# Fitting a helical minibinder to glyoxal reductase

The target, glyoxal reductase from Bacillota: MKLNLESTVQLNNGVDMPRLGLGVWRSDNATASQSVRWALKHGYKAIDTAKQYGNEAGVGDGLTKGLAENGLKRDDVFLTTKIFNGDQGYDSTIAAFEGQLKRLQTTYVDLVLIHWPVTDKYNETWRALEDLYRAGKIRAIGVSNFDIQRLRDLMKHASIKPVINQMEFNPLEQETDIKDYCNRHNIQLEAWSPLGHGDALKNPQIKKIADKYGKTTAQVIIRWELQRGINTIPKSTHEEFIKENANVYDFSLTDDDMNLMNSLNLDKRSIWYGDFQWSGNPDGGVDTVDQWEK

The starting design, an 86-residue minibinder: METFEEKLDRLRSMLQQVREEGDEDLLAEARALQEELAAEHERAERAAAGRDRSESEEERALDARLDLVSMAHMFAAFARRIRRAR

Predicted starting complex, target first:
Amino acid sequence: MKLNLESTVQLNNGVDMPRLGLGVWRSDNATASQSVRWALKHGYKAIDTAKQYGNEAGVGDGLTKGLAENGLKRDDVFLTTKIFNGDQGYDSTIAAFEGQLKRLQTTYVDLVLIHWPVTDKYNETWRALEDLYRAGKIRAIGVSNFDIQRLRDLMKHASIKPVINQMEFNPLEQETDIKDYCNRHNIQLEAWSPLGHGDALKNPQIKKIADKYGKTTAQVIIRWELQRGINTIPKSTHEEFIKENANVYDFSLTDDDMNLMNSLNLDKRSIWYGDFQWSGNPDGGVDTVDQWEK
Amino acid sequence: METFEEKLDRLRSMLQQVREEGDEDLLAEARALQEELAAEHERAERAAAGRDRSESEEERALDARLDLVSMAHMFAAFARRIRRAR
């Protein structure tokens, strides 16, 4: 199938999700608002934020303005947010989500993720998301940072299968076992840190591929993720790079290019979270107050 | 006579065709088949209650139940898509 900025994947509940979106991690409200407006101007149809980022109000502001500026309706844009660690649990998830809807200036969101699998909390969090989904407040529910063991445990207690697992995925960390598991169970993968925190951008083998196509290393990495069947949410706070990250549809990586990119895997996760370091949630889910609510 | 798995494969094929063609009569047929399979699966699970099953058998049964729920949710998504296309 020919890929373009309008390309979607069908989630396991039948909802279509754009393959490329804008990530806004580590942006303040003003920056997130501007980045969303630029992304919609340049044809993006998906925006990914989270309670933890502290910028949902900026995303809501940018979405409201960007829809008006581009003649778009709310249902033309796929909006994702996440339930952070301190909000996990049945009642606390319901309460947190009400605040998230207000900050995002919407009566529903397209996708809500459990941000991290907080031990002894994520199953009750899932139960709350299932009820919000049944109520029509969320069009799809999924998870982030779940390994195979936690996915199995979640599904053992679940009434509704997660549509997606958002994981660190980039050329140096390709999540091979989790990707195979998710594919077998019809759970979509989505990449956070798709550009690999700088190391992948500097890789000379990726640079050689980029030179062959007259593209940047970022564009090659994003195209590679799309050809791997992975949804991706690259971040930028500059209009030039928001445009560049979307300009990935006028070339295709060959099988040899894809084999080279796939060979770069080091199974190297960022060391700050580790598989077991957050199972007890080292921060206790410290609440992030939106900057415009202080 | 179709087995459970053959009906499930047929349901998957029907849903793919509805996605591609937007056929409302086929969507109604798919809904009826999904309801039949969900009831059949529930009866099979009740009949198996309290019996020893391997971990892989339990996982497959769970996955089938969750997939049937997922397919039921596709009906609302497809109806919305059909209405938007008009």

The site includes two target loops, one carrying Asn12 and Asn13 and the other running from Ala158 to Lys161. Around them are strand residues such as Gln10, Gly14 and Asp16, and helical residues such as Tyr133, Arg152, Met155 and His185. The binder lays its third helix across this surface, while its Arg19 reaches in from the first helix.

Every structure and every effect on binding described here comes from computation, with no experiment behind it. Each mutant is made from and compared with the working design, meaning the best one so far.

## The flanks of the interface

Our model suggests that L62I enhances recognition of the target, so it enters the working design. Leucine and isoleucine at this third-helix position both rest against the target's Met155 and Lys156. Isoleucine branches closer to the backbone and may fit their nonpolar stretches better, but the unchanged contacts offer no explanation.

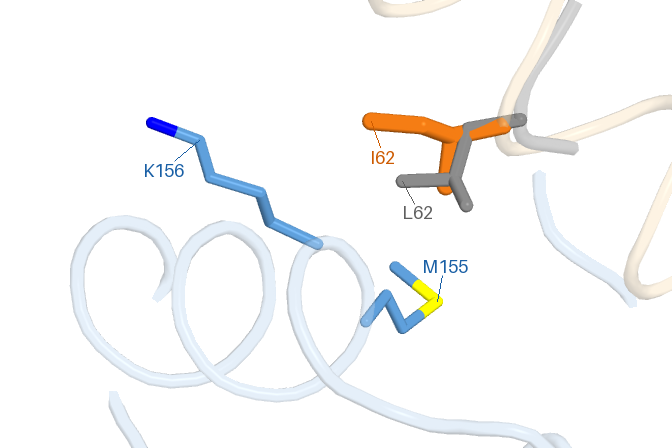
L62I beside target Met155 and Lys156, with the old side chain in gray, the new one in orange and target residues in blue. Here and below, any dashes link polar atoms that lie close in one sampled model; the description keeps to bonds found in a majority of the models.

Adding A64T and F78Y together is expected to make binding tighter, and both are kept. Binder position 64 has no lasting contact with the target before or after. Phe78 lies against target Gln10, and tyrosine keeps that contact while adding a hydrogen bond. A hydroxyl suits glutamine's polar amide, though neither mutation can be credited alone.

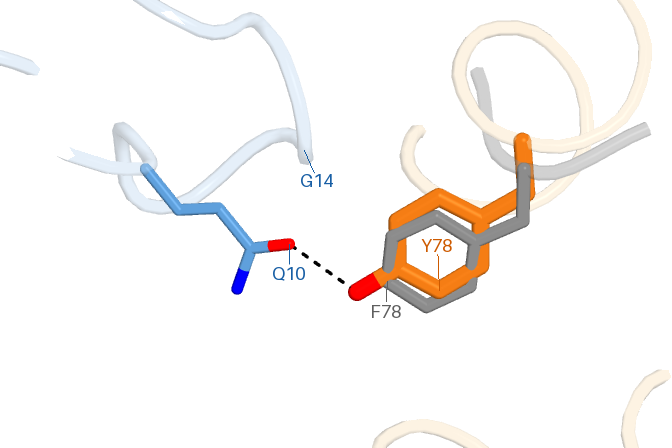
F78Y near target Gln10 and Gly14.

## Against the two target loops

The L66S mutant is predicted to be a far weaker binder than the working design. Leu66, on the binder's third helix, nestles among target Met155, Ser159, Ile160 and Lys161, whereas serine reaches only Lys161. Binder Asp63 also loses its salt bridge to that lysine, and binder His73 leaves Ile160. A small polar side chain probably leaves this patch poorly covered.

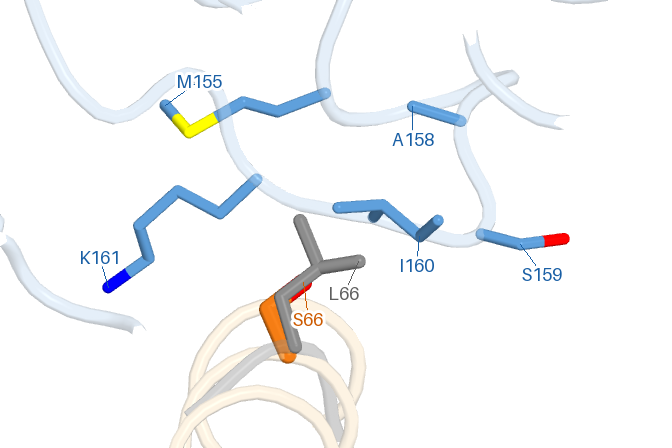
L66S among target Met155 and Ala158 to Lys161.

After S70L, the binder is predicted to bind much more loosely. Ser70, a turn further along, sits against target Asn12, and leucine extends to Asn13 and Lys161 as well. However, binder His73 stops packing against target Asn13 and Ile160, and binder Tyr78 against target Gln10. The extra bulk seems to gain its contacts at the expense of others along the helix.

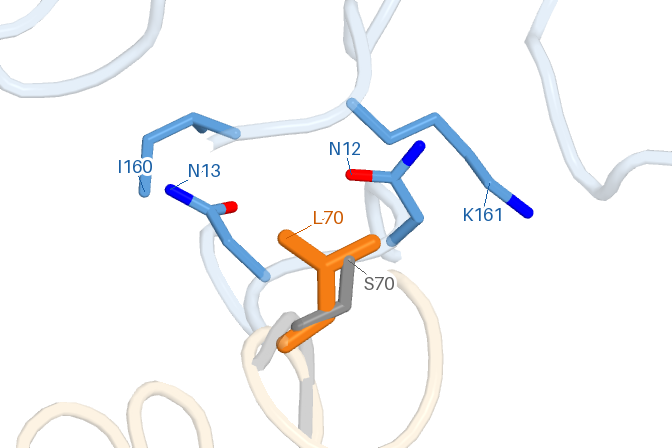
S70L beside target Asn12, Asn13, Ile160 and Lys161.

Our model suggests that L66F greatly hinders recognition. The ring keeps leucine's contacts with target Met155, Ile160 and Lys161, and trades Ser159 for Ala158. Nearby, binder Ile62 parts from target Lys156, and binder Asp63 loses its links to target Lys161 and His185. Being hydrophobic is apparently not enough, as a broad, rigid ring may change how the helix sits.

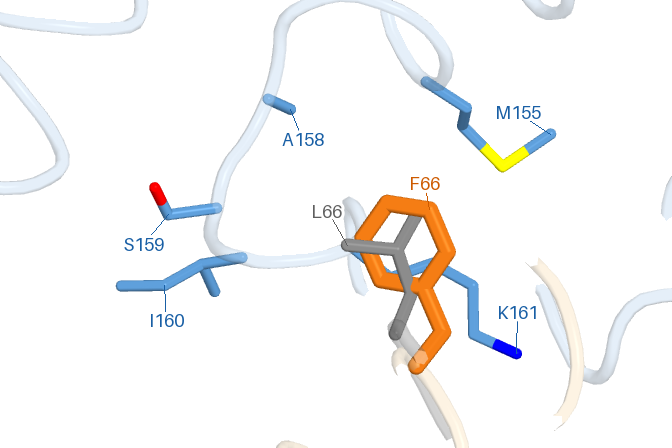
L66F among target Met155 and Ala158 to Lys161.

Adding M74S should leave modelled binding about the same, so methionine stays. Binder Met74 lies across target Asn13 and Gly14. Serine gives up that packing but hydrogen bonds to the backbone of Asn12 and Gly14, perhaps an even trade. Both versions make a main-chain hydrogen bond with Asn13.

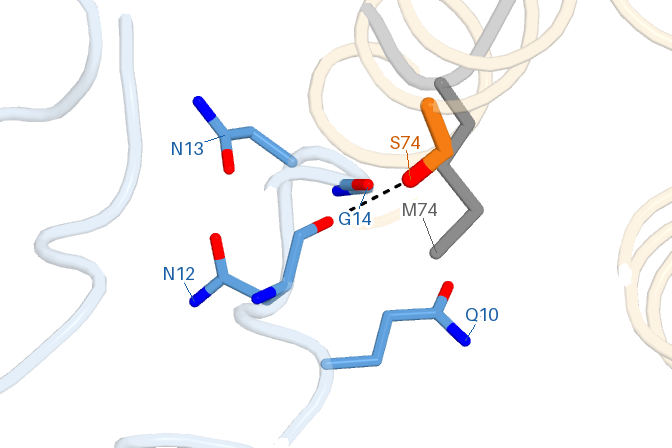
M74S near target Gln10, Asn12, Asn13 and Gly14.

Built from the working design, the S70N mutant is computed to be the weaker binder. Where serine simply touches target Asn12, asparagine also hydrogen bonds to it, leans on target Lys161 and bonds to that lysine's backbone. Yet binder His73 again loses target Asn13. Leucine and asparagine differ sharply in polarity, which points to size as their shared problem.

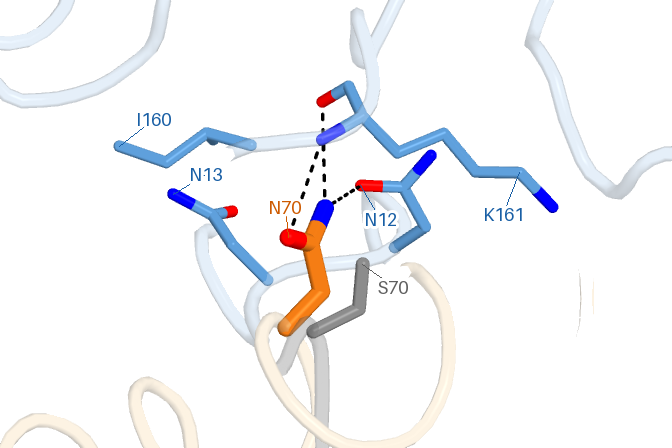
S70N beside target Asn12, Asn13, Ile160 and Lys161.

After L66V, we expect far looser binding. Like serine, valine keeps target Lys161 but no longer reaches Met155, Ser159 or Ile160. Binder Arg65 gains a hydrogen bond to the backbone of target Met155, while binder Asp63 loses its salt bridge and binder Met74 leaves target Gly14. Valine is nonpolar but presumably too short.

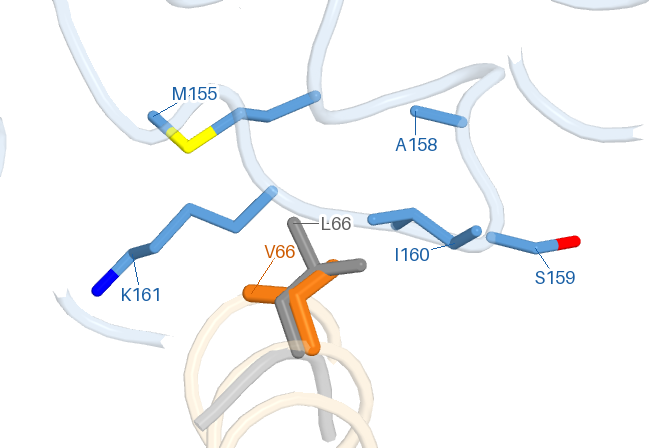
L66V among target Met155 and Ala158 to Lys161.

## The loops and their charged surroundings

Our model suggests that R19N with S70T strongly hinders recognition. Binder Arg19 packs against and hydrogen bonds to target Gln10, and forms a salt bridge with target Asp16. The shorter, neutral asparagine only grazes Gln10. Threonine at 70 swaps serine's packing against target Asn12 for glancing contacts with Asn12, Asn13 and Lys161, and binder His73 loses both its Asn13 contact and its hydrogen bond to target Tyr133. Lost charge pairing and added bulk could each contribute.

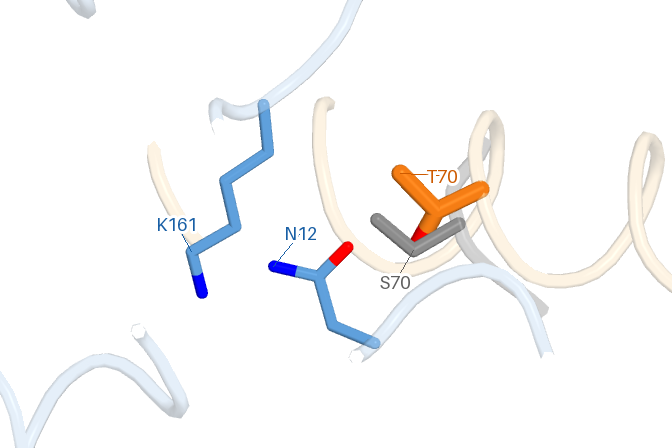
S70T beside target Asn12 and Lys161.

Adding E59K and M74Q is predicted to make binding weaker. Binder Glu59 forms a salt bridge with target Arg152, hydrogen bonds to Tyr181 and touches His185. Lysine loses all of this and puts a positive charge beside the arginine. Glutamine at 74 keeps methionine's contacts and adds a hydrogen bond to the backbone of target Asn12. Salt bridges from binder Asp63 and Arg80 also disappear. Repulsion is a plausible cause, but the two mutations cannot be separated here.

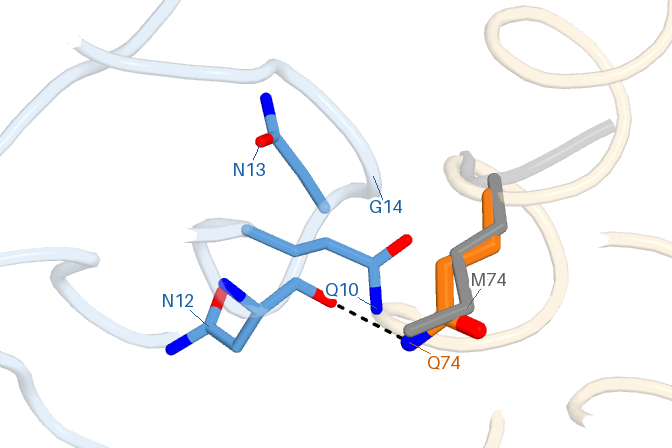
M74Q near target Gln10, Asn12, Asn13 and Gly14.

The F75L mutant is predicted to be the stronger binder, and it becomes the working design. Neither side chain at this third-helix position makes a sustained target contact. Elsewhere, binder Arg81 gains a hydrogen bond to the backbone of target Gly14, while salt bridges from binder Arg80 and Arg84 to the target's Asp75 and Asp76 patch are lost. The effect may be indirect, through the binder's own packing, but the contacts do not settle it.

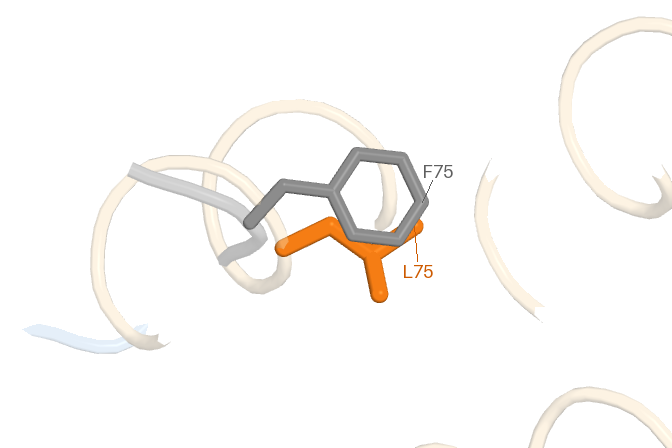
F75L on the binder, with no target residue close enough to show.

## Around target Gly14 and His185

After A77H, the binder is expected to bind much as before, and alanine stays. Binder Ala77 touches target Gly14. Histidine keeps that contact, reaches Val15 and hydrogen bonds to the Gly14 backbone. Binder Arg81 loses its own bond to that backbone, so gain and loss may cancel.

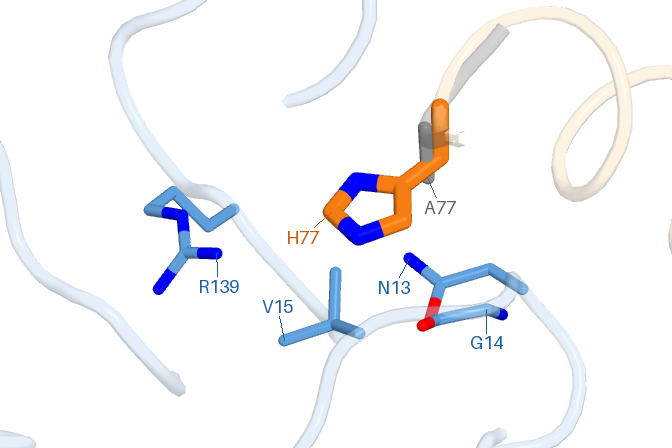
A77H near target Asn13, Gly14, Val15 and Arg139.

Our model suggests that D63T makes little difference to recognition, and it is not kept. Binder Asp63 pairs with target Lys161 and hydrogen bonds to target His185. Threonine merely brushes His185, and binder Leu66 loses contact with Lys161. The aspartate's bonds seem to add little, perhaps because water competes well for such polar groups.

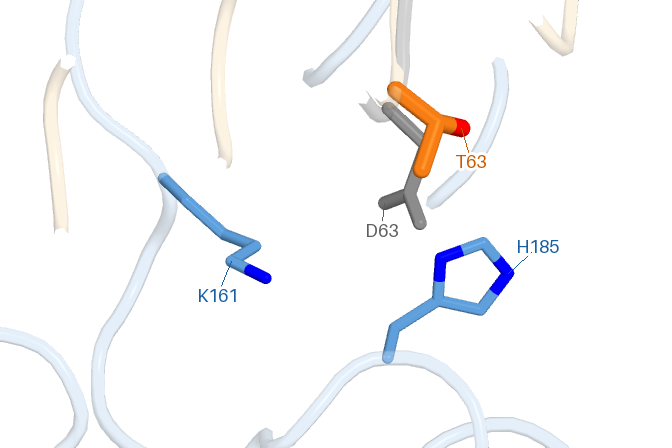
D63T beside target Lys161 and His185.

Adding M74Y should make computed binding weaker. Tyrosine retains methionine's contacts with target Asn13 and Gly14, gives up Asn12, and gains packing and a hydrogen bond at Gln10. Binder Arg81 loses its bond to Gly14, but that also happens with A77H at no clear cost. The ring may fit awkwardly, though the contacts leave the reason open.

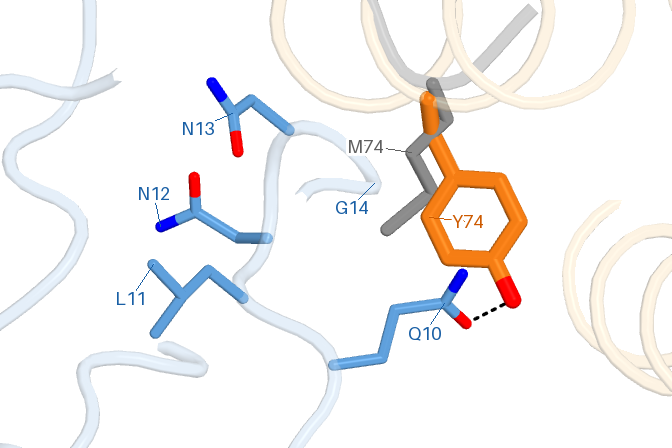
M74Y along target Gln10 to Gly14.

The D63E mutant is predicted to be neither clearly stronger nor weaker than the working design, so aspartate stays. The longer glutamate keeps the hydrogen bond to target His185 but drops the salt bridge to Lys161. As with threonine, this suggests that the bridge is dispensable, and that its loss is unlikely to explain the position 66 results.

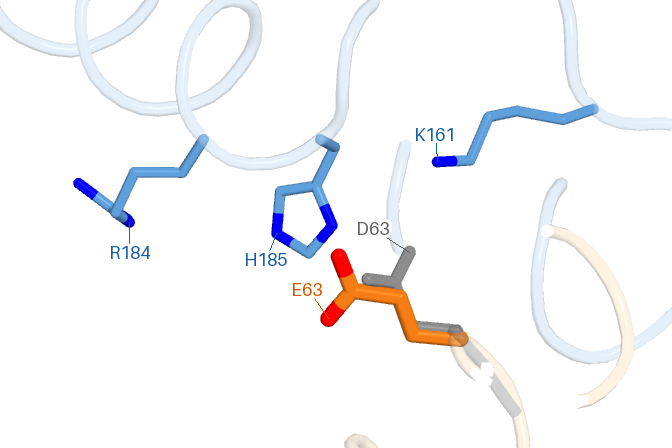
D63E beside target Lys161, Arg184 and His185.

## The whole interface

The best design carries L62I, A64T, F75L and F78Y. It is predicted to bind far better than the starting design, and its interface is modelled with confidence.

Its sequence: METFEEKLDRLRSMLQQVREEGDEDLLAEARALQEELAAEHERAERAAAGRDRSESEEERAIDTRLDLVSMAHMLAAYARRIRRAR

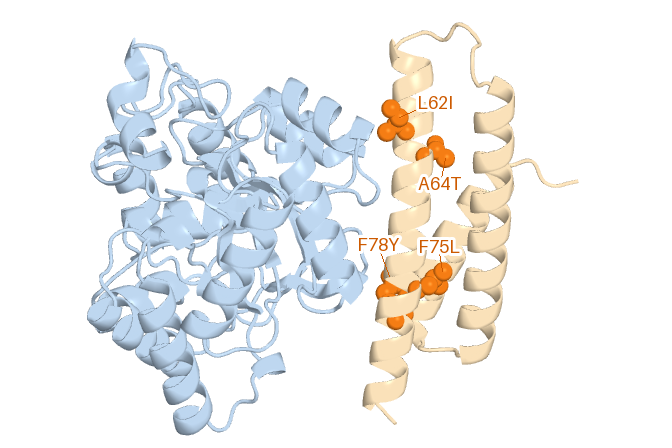
The final complex, with the target in pale blue, the binder in pale orange and side chains that differ from the start as orange spheres.

The predictions favor leucine at binder position 66, covering target Met155 and the Ser159 to Lys161 loop, and a small serine at 70, which seems to let binder His73 settle against target Asn13, Tyr133 and Ile160. They also favor isoleucine at 62, leucine at 75 and, as a pair, threonine at 64 with a tyrosine at 78 that hydrogen bonds to target Gln10.

Around this center, the favored design matches charges. Binder Glu59 and Asp67 face target Arg152 and Lys161 respectively, and binder Arg19 and Arg81 face target Asp16, although none of these is tested alone. There is room for threonine or glutamate at 63, serine at 74 and histidine at 77.

The predictions argue against shorter or aromatic side chains at 66, larger ones at 70, tyrosine at 74 and, less certainly, a positive charge at 59 or the loss of Arg19. On this surface, they favor side chains that fit without unsettling their neighbors over those that simply add contacts.